A valine on a strand, with other hydrophobic side chains around it and a charged patch nearby, marks this site on the NlpC/P60 domain-containing protein from Leptospira perolatii.

The target sequence, possibly a single domain, is: MTQQTRNVDISELEEGDLLFFDITGSGISHVDVYLKDQKFVHASVVKGVTVNSLQEKYYQEKFKSAGRILTVRKHEKD

The starting design, a 78-residue helical minibinder, is: SESERERVLRAADRIFRLARENGASPETAIVLLLIVAQILRAVAKGGDYEEAVEEIVERFRDRLDPEFLEEVRRIFLQ

Computed backbone of the complex, before any changes:
């Protein structure tokens, strides 16, 4: 998989940005997708899709960074 | 639009449940998440839903089992 991401400050989050969490305490172990209004989607094979909030203390404590997927340049104008 | 975001989230929920039934690997789960994130971003920027699905799913054709990817495409488009 070609994944090129760049850091995004939490104040500049846009829909589709990735949120990286350290749930286990030994490094980033969890990736979610930002929606809007401090809400994000947690998608897993265990629970399917749920919506959570960055206002919840649990996620604030586990949050590490945000990233934005860089669009790989397609051939010319698209 | 709000309706297109909801459509993405409903499809994603079904897709992650399907992935569980098929015993999807962690790598597959990450690929599915990236697909969802990019479709969310495309429709948030005013892109056409079906065009976004087709374009983005095709980018990942070599990262997922072909039969599974076809089911993913179908679920997004129904």

Every structure and effect described here is computed, and none is measured. Each round makes replacements in the parent, meaning the best binder so far.

What do p.Ala29Gln and p.Leu33Thr do on helix 2?

Result: The pair is predicted to strengthen binding and is carried forward. Gln29 reaches target Val45, whereas alanine has no steady partner. The smaller Thr33 keeps target Val31 but gives up Val33. Binder Glu2 gains a salt bridge to target Lys36, and binder Arg20 loses a backbone hydrogen bond. Neither replacement can be credited alone.

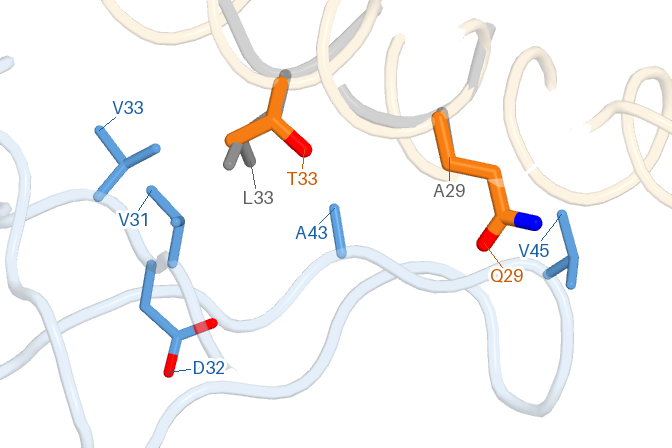
Replacements p.Leu33Thr and p.Ala29Gln, old side chains gray and new orange, appear with target Val31, Val33 and Val45 in blue. In every panel, a dashed line is a polar contact in that particular model; the discussion ignores those that don't recur across predictions.

How does helix 1 take p.Ala12Ser, p.Asp13Asn, p.Phe16Leu and p.Arg20Lys?

Result: This variant scores below the parent. Asn13 preserves the hydrogen bond to the backbone of target Val49, Leu16 adds target Gly48, and Ser12 and Lys20 keep the old neighbours. The contacts leave the decline unexplained.

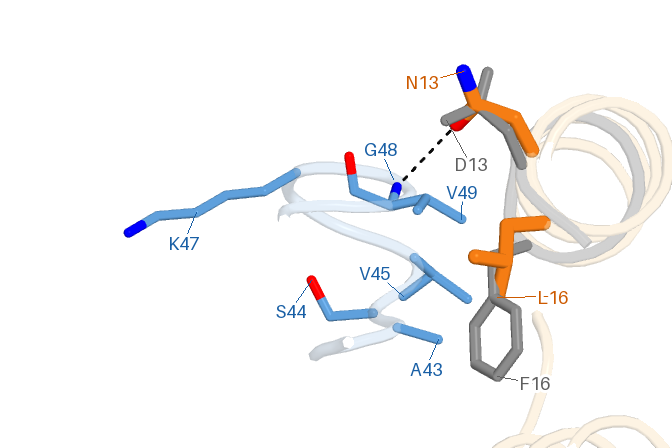
Replacements p.Phe16Leu and p.Asp13Asn appear with target Ala43, Gly48 and Val49.

What about p.Glu55Ala and p.Arg59Tyr on helix 3?

Result: The design is predicted to bind worse. Arg59 hydrogen-bonds to target Thr71, which tyrosine only grazes, while position 55 has no steady contact either way. Losing that bond and binder Glu2's salt bridge may account for the drop.

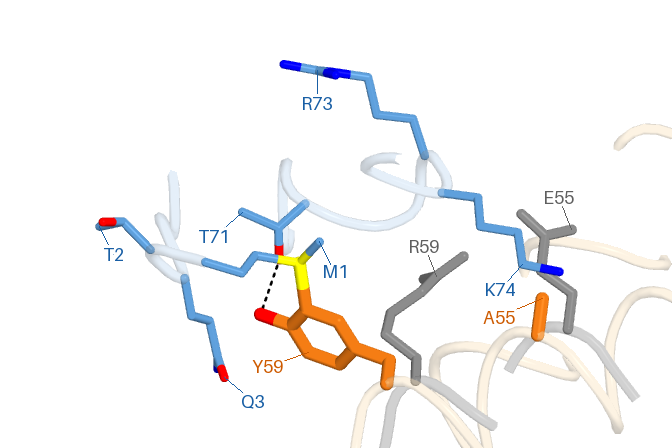
Target Gln3 and Thr71 accompany p.Arg59Tyr and p.Glu55Ala.

What follows from p.Leu9His, p.Ala37Met, p.Ala44Ile and p.Lys45Arg?

Result: The set is predicted to be very harmful, and the binder cannot be placed reliably. In the parent, Leu9, Ala37 and Ala44 rest against target Val41, Val33 and Glu15, respectively. Polarity at the first position or bulk at the others could disrupt that fit.

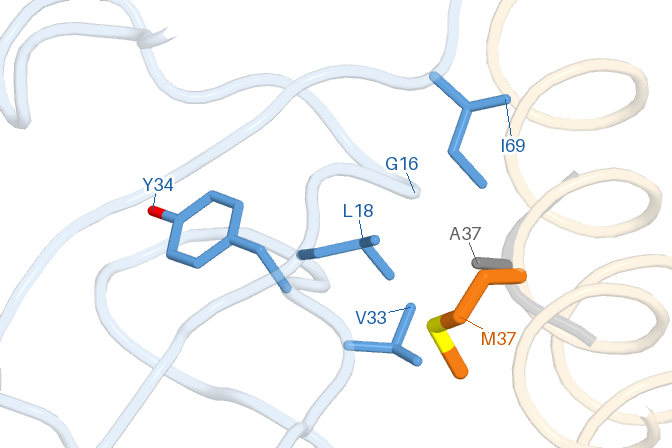
Overlaid on the parent's pose, p.Ala37Met appears with target Leu18 and Val33.

How do p.Gln29Met and p.Ala37Pro fare?

Result: They underperform greatly in silico, leaving no dependable model of the complex. Proline lacks the backbone hydrogen a helix needs and may distort helix 2 opposite target Val33. Replacing Gln29 beside target Val45 could also contribute.

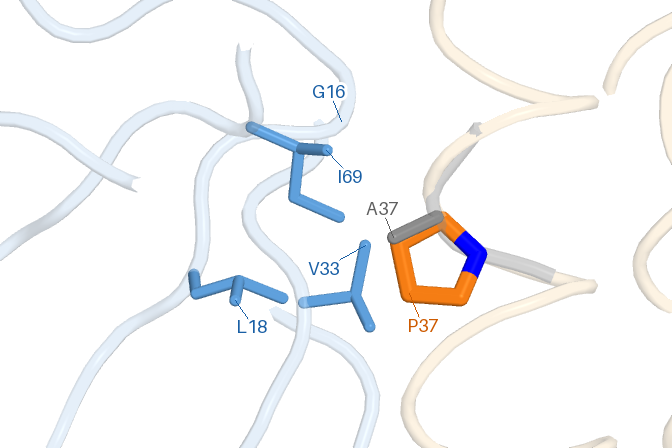
Target Val33 and Ile69 accompany p.Ala37Pro, superimposed on the parent's pose.

What happens with p.Leu9Ala, p.Thr33Leu, p.Leu34Met and p.Arg63Met?

Result: The variant scores far below the parent, and its placement is uncertain. The parent's Leu9, Thr33 and Leu34 meet target Val41, Val31 and Leu18. Leu33 merely restores the starting residue, so trimming Leu9 is a more plausible cause, though unproven.

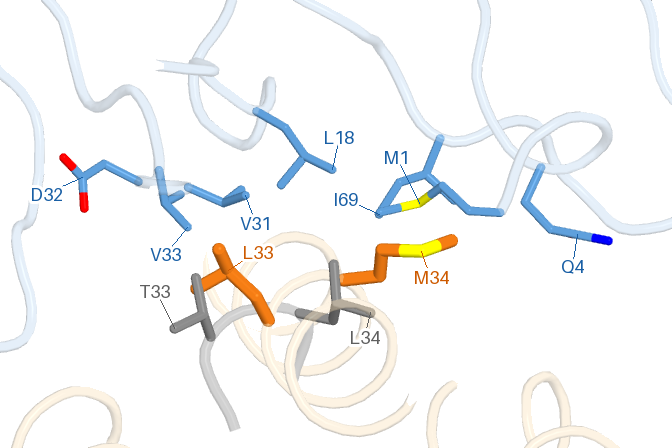
Replacements p.Thr33Leu and p.Leu34Met appear with target Leu18, Val31 and Val33.

Where do p.Asp13Glu and p.Ala37Glu lead?

Result: They are predicted to weaken binding sharply, with no trustworthy pose. Lengthening Asp13 may spoil its hydrogen bond to the backbone of target Val49, while Glu37 would press a charge against hydrophobic target Val33.

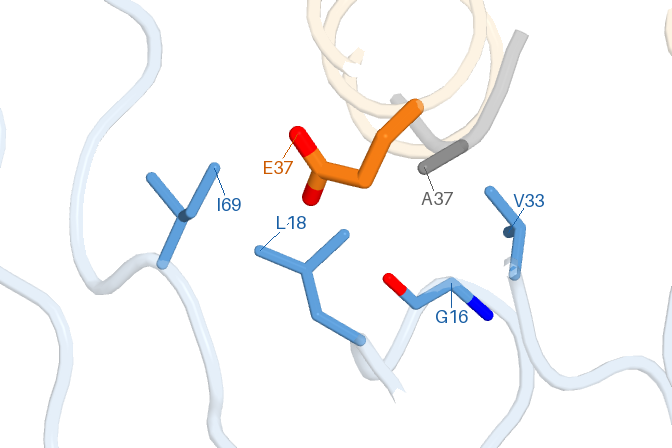
Target Leu18, Val33 and Ile69 are drawn with p.Ala37Glu.

What comes of p.Glu2Asp, p.Gln29Val, p.Leu40Val and p.Arg63Phe?

Result: This round underperforms the parent in silico. The shorter Asp2 loses the salt bridge to target Lys36, and Val29 only brushes target Val45. Position 40 shifts from target Leu35 to Glu15 and Gly16, while Phe63 hardly reaches target Met1. Their effects cannot be separated here.

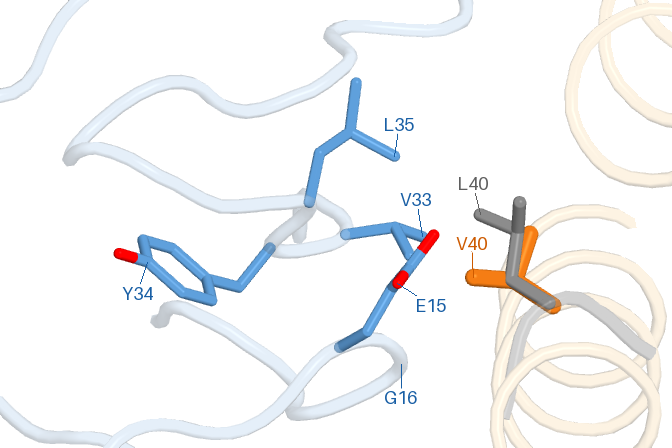
Replacement p.Leu40Val appears with target Glu15, Gly16 and Leu35.

And p.Leu40Val with p.Phe60Tyr?

Result: This design outperforms the parent in silico and takes its place. Val40 again trades target Leu35 for Glu15 and Gly16. On helix 3, tyrosine's added hydroxyl suits target Gln3, where simple packing becomes a hydrogen bond. That bond may supply the gain, although neither replacement is tested alone.

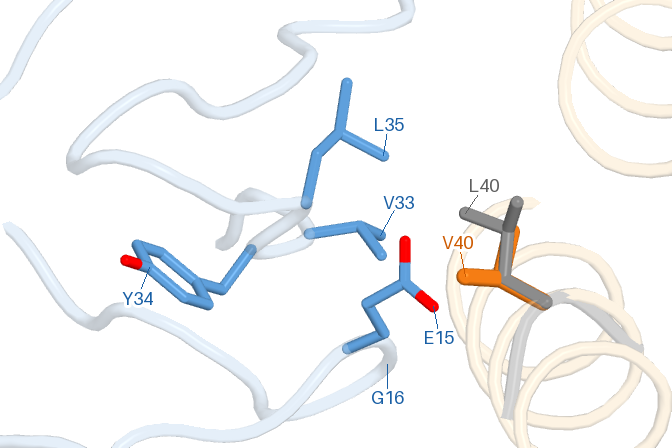
Target Glu15, Gly16 and Leu35 accompany p.Leu40Val.

What is the effect of p.Ala19Leu and p.Arg59Met?

Result: The pair is predicted to bind much worse. Position 59 leaves target Thr71 for Gln3, and binder Tyr60 loses its hydrogen bond to that glutamine, suggesting that methionine disturbs its neighbour. Leu19, like alanine, only skims target Val45.

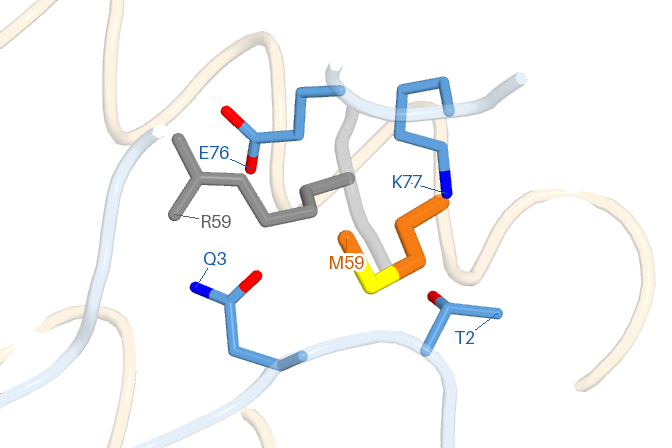
Replacement p.Arg59Met appears with target Thr2 and Gln3, the parent overlaid on the new pose.

How does the binder respond to p.Ala12Arg and p.Ala37Tyr?

Result: It scores far below the parent and finds no convincing pose. Ala12 lies just within reach of target Val49, and Ala37 sits against target Val33. Either spot may lack room for so large a side chain.

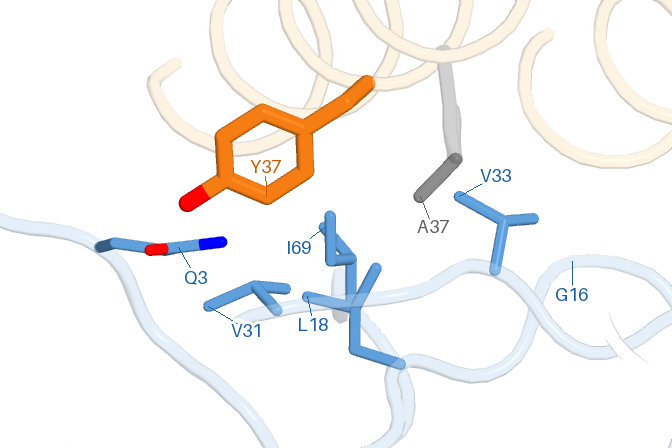
Target Leu18, Val31 and Val33 are shown with p.Ala37Tyr.

What do p.Phe16Leu and p.Leu34Met bring?

Result: They are predicted to be harmless but about level with the parent, which stays. Leu16 retains target Ala43 and Ser44 and adds Val45 and Gly48. Met34 adds target Ile69, while binder Gln29 slides off target Val45. Touching more residues need not improve a design.

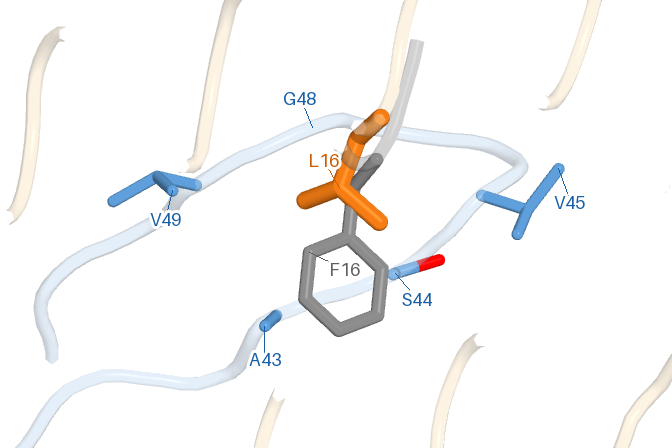
Replacement p.Phe16Leu appears with target Ala43, Ser44, Val45 and Gly48.

What about p.Arg5Tyr, p.Ala12Leu, p.Gln29Phe and p.Ala37Lys?

Result: Together they are predicted to weaken binding greatly, and no reliable complex emerges. Tyrosine cannot reproduce Arg5's salt bridge with target Glu15, and Lys37 would bring length and charge to target Val33. The bulkier Leu12 and Phe29 may share the blame.

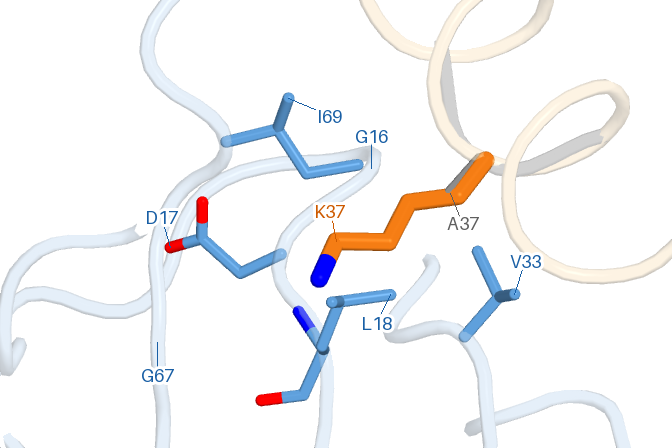
Laid onto the parent's pose, p.Ala37Lys appears with target Asp17 and Val33.

How do p.Phe16Tyr and p.Arg41Tyr compare with the parent?

Result: They score far below it. Arg41 forms salt bridges with target Glu14 and Asp17, despite the like charge of target Arg68 nearby. Neutral Tyr41 forms neither, probably a major cost. Position 16 also exchanges target Ser44 for Val49.

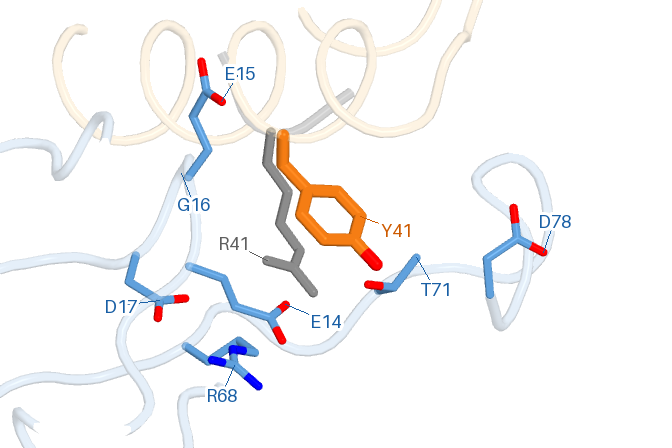
Target Glu14, Asp17 and Arg68 accompany p.Arg41Tyr.

What happens on helix 1 with p.Leu9Glu and p.Phe16Met?

Result: This variant is predicted to bind far worse. Glu9 loses leucine's hold on target Val41, and Met16 keeps target Ala43 but not Ser44. A carboxylate probably suits the hydrophobic surface at target Leu35 and Val41 poorly.

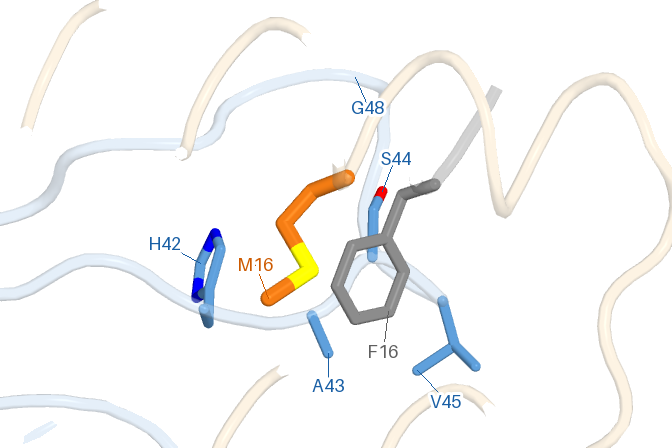
Replacement p.Phe16Met is drawn with target Ala43, Ser44 and Val45.

What follows from p.Leu9Phe and p.Arg20Ile?

Result: The combination is predicted to be harmful. Phe9 keeps target Val41 and adds Leu35. Ile20 stays against target Val45 but cannot make arginine's hydrogen bond to the target's Val46 backbone, present again in this parent. Binder Phe16 also loses target Ser44, so the cause is ambiguous.

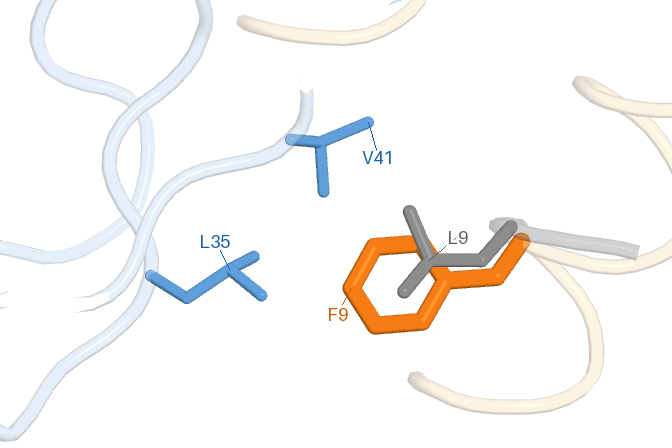
Target Leu35 and Val41 are shown with p.Leu9Phe.

How do p.Asp13Leu and p.Ala37Leu fare?

Result: They underperform severely in silico, with the binder's position unresolved. A leucine side chain cannot hydrogen-bond to the backbone of target Val49 as Asp13 does, and Leu37 may crowd target Val33 despite being hydrophobic.

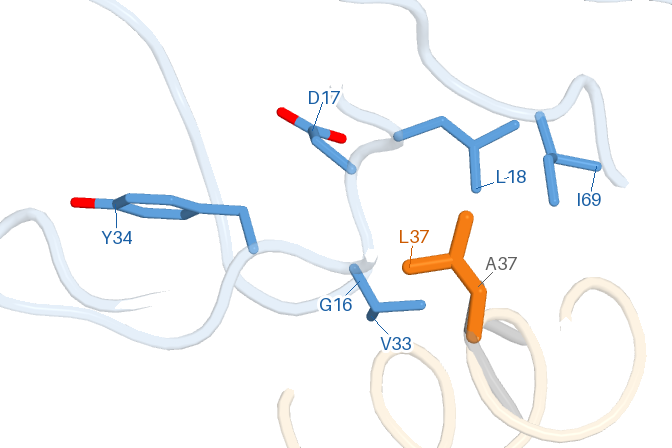
Superimposed on the parent's pose, p.Ala37Leu appears with target Leu18 and Val33.

What comes of p.Arg20Gly, p.Ile30Met, p.Val36Leu and p.Glu70Arg?

Result: The set is predicted to be helpful and is kept. Met30 and Leu36 reach target Val31 and Val33, respectively, where their predecessors make no steady contact. Binder Val40 also gains target Val33, though Leu34 loses target Leu18. The added hydrophobic packing may outweigh Gly20's loss of the hydrogen bond to target Val46. Arg70, on helix 4, has no lasting target partner.

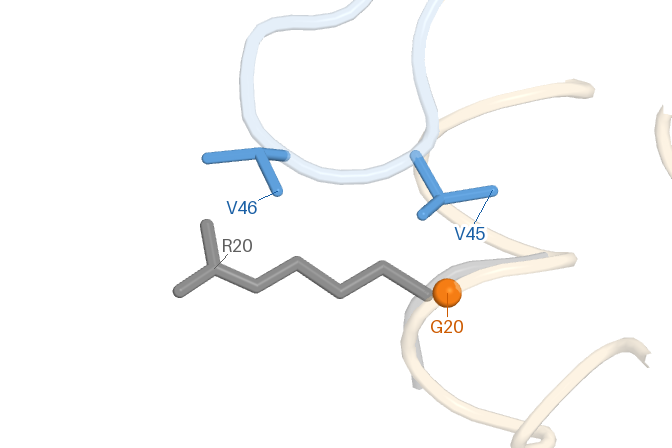
Replacement p.Arg20Gly appears with target Val45 and Val46.

Which design is best overall?

It carries p.Arg20Gly, p.Ala29Gln, p.Ile30Met, p.Leu33Thr, p.Val36Leu, p.Leu40Val, p.Phe60Tyr and p.Glu70Arg, and scores far above the start, with a confidently modelled interface.

Its sequence is: SESERERVLRAADRIFRLAGENGASPETQMVLTLILAQIVRAVAKGGDYEEAVEEIVERYRDRLDPEFLREVRRIFLQ

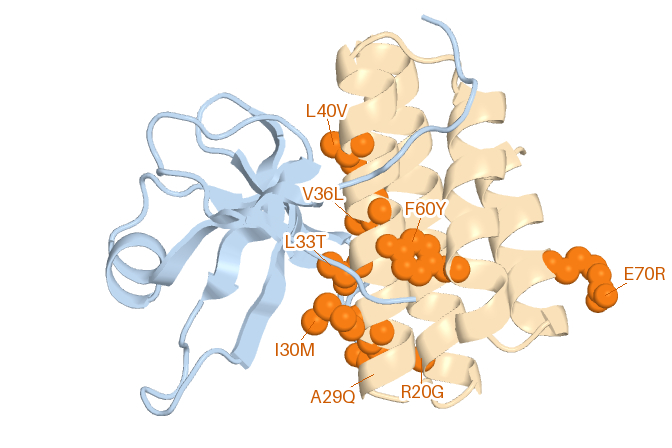
The whole complex shows the target in pale blue, the binder in pale orange and side chains changed from the start as orange spheres.

What does this target want from a binder?

The predictions favor hydrophobic cover for target Val31 and Val33, supplied by binder Met30, Leu36 and Val40 around a small Ala37. On helix 1, they favor a hydrophobic Leu9 against target Val41, and phenylalanine or perhaps leucine at position 16.

Around this core, they favor matched polar partners: binder Arg41 with target Glu14 and Asp17, binder Arg5 with target Glu15, and binder Asp13 with the backbone of target Val49. Binder Arg59 and Tyr60 meet target Thr71 and Gln3.

They disfavor bulk, charge or proline at binder position 37, small or polar residues at 9, and removal of Arg41 or Arg59. Each of these lessons is an inference, because every round combines replacements.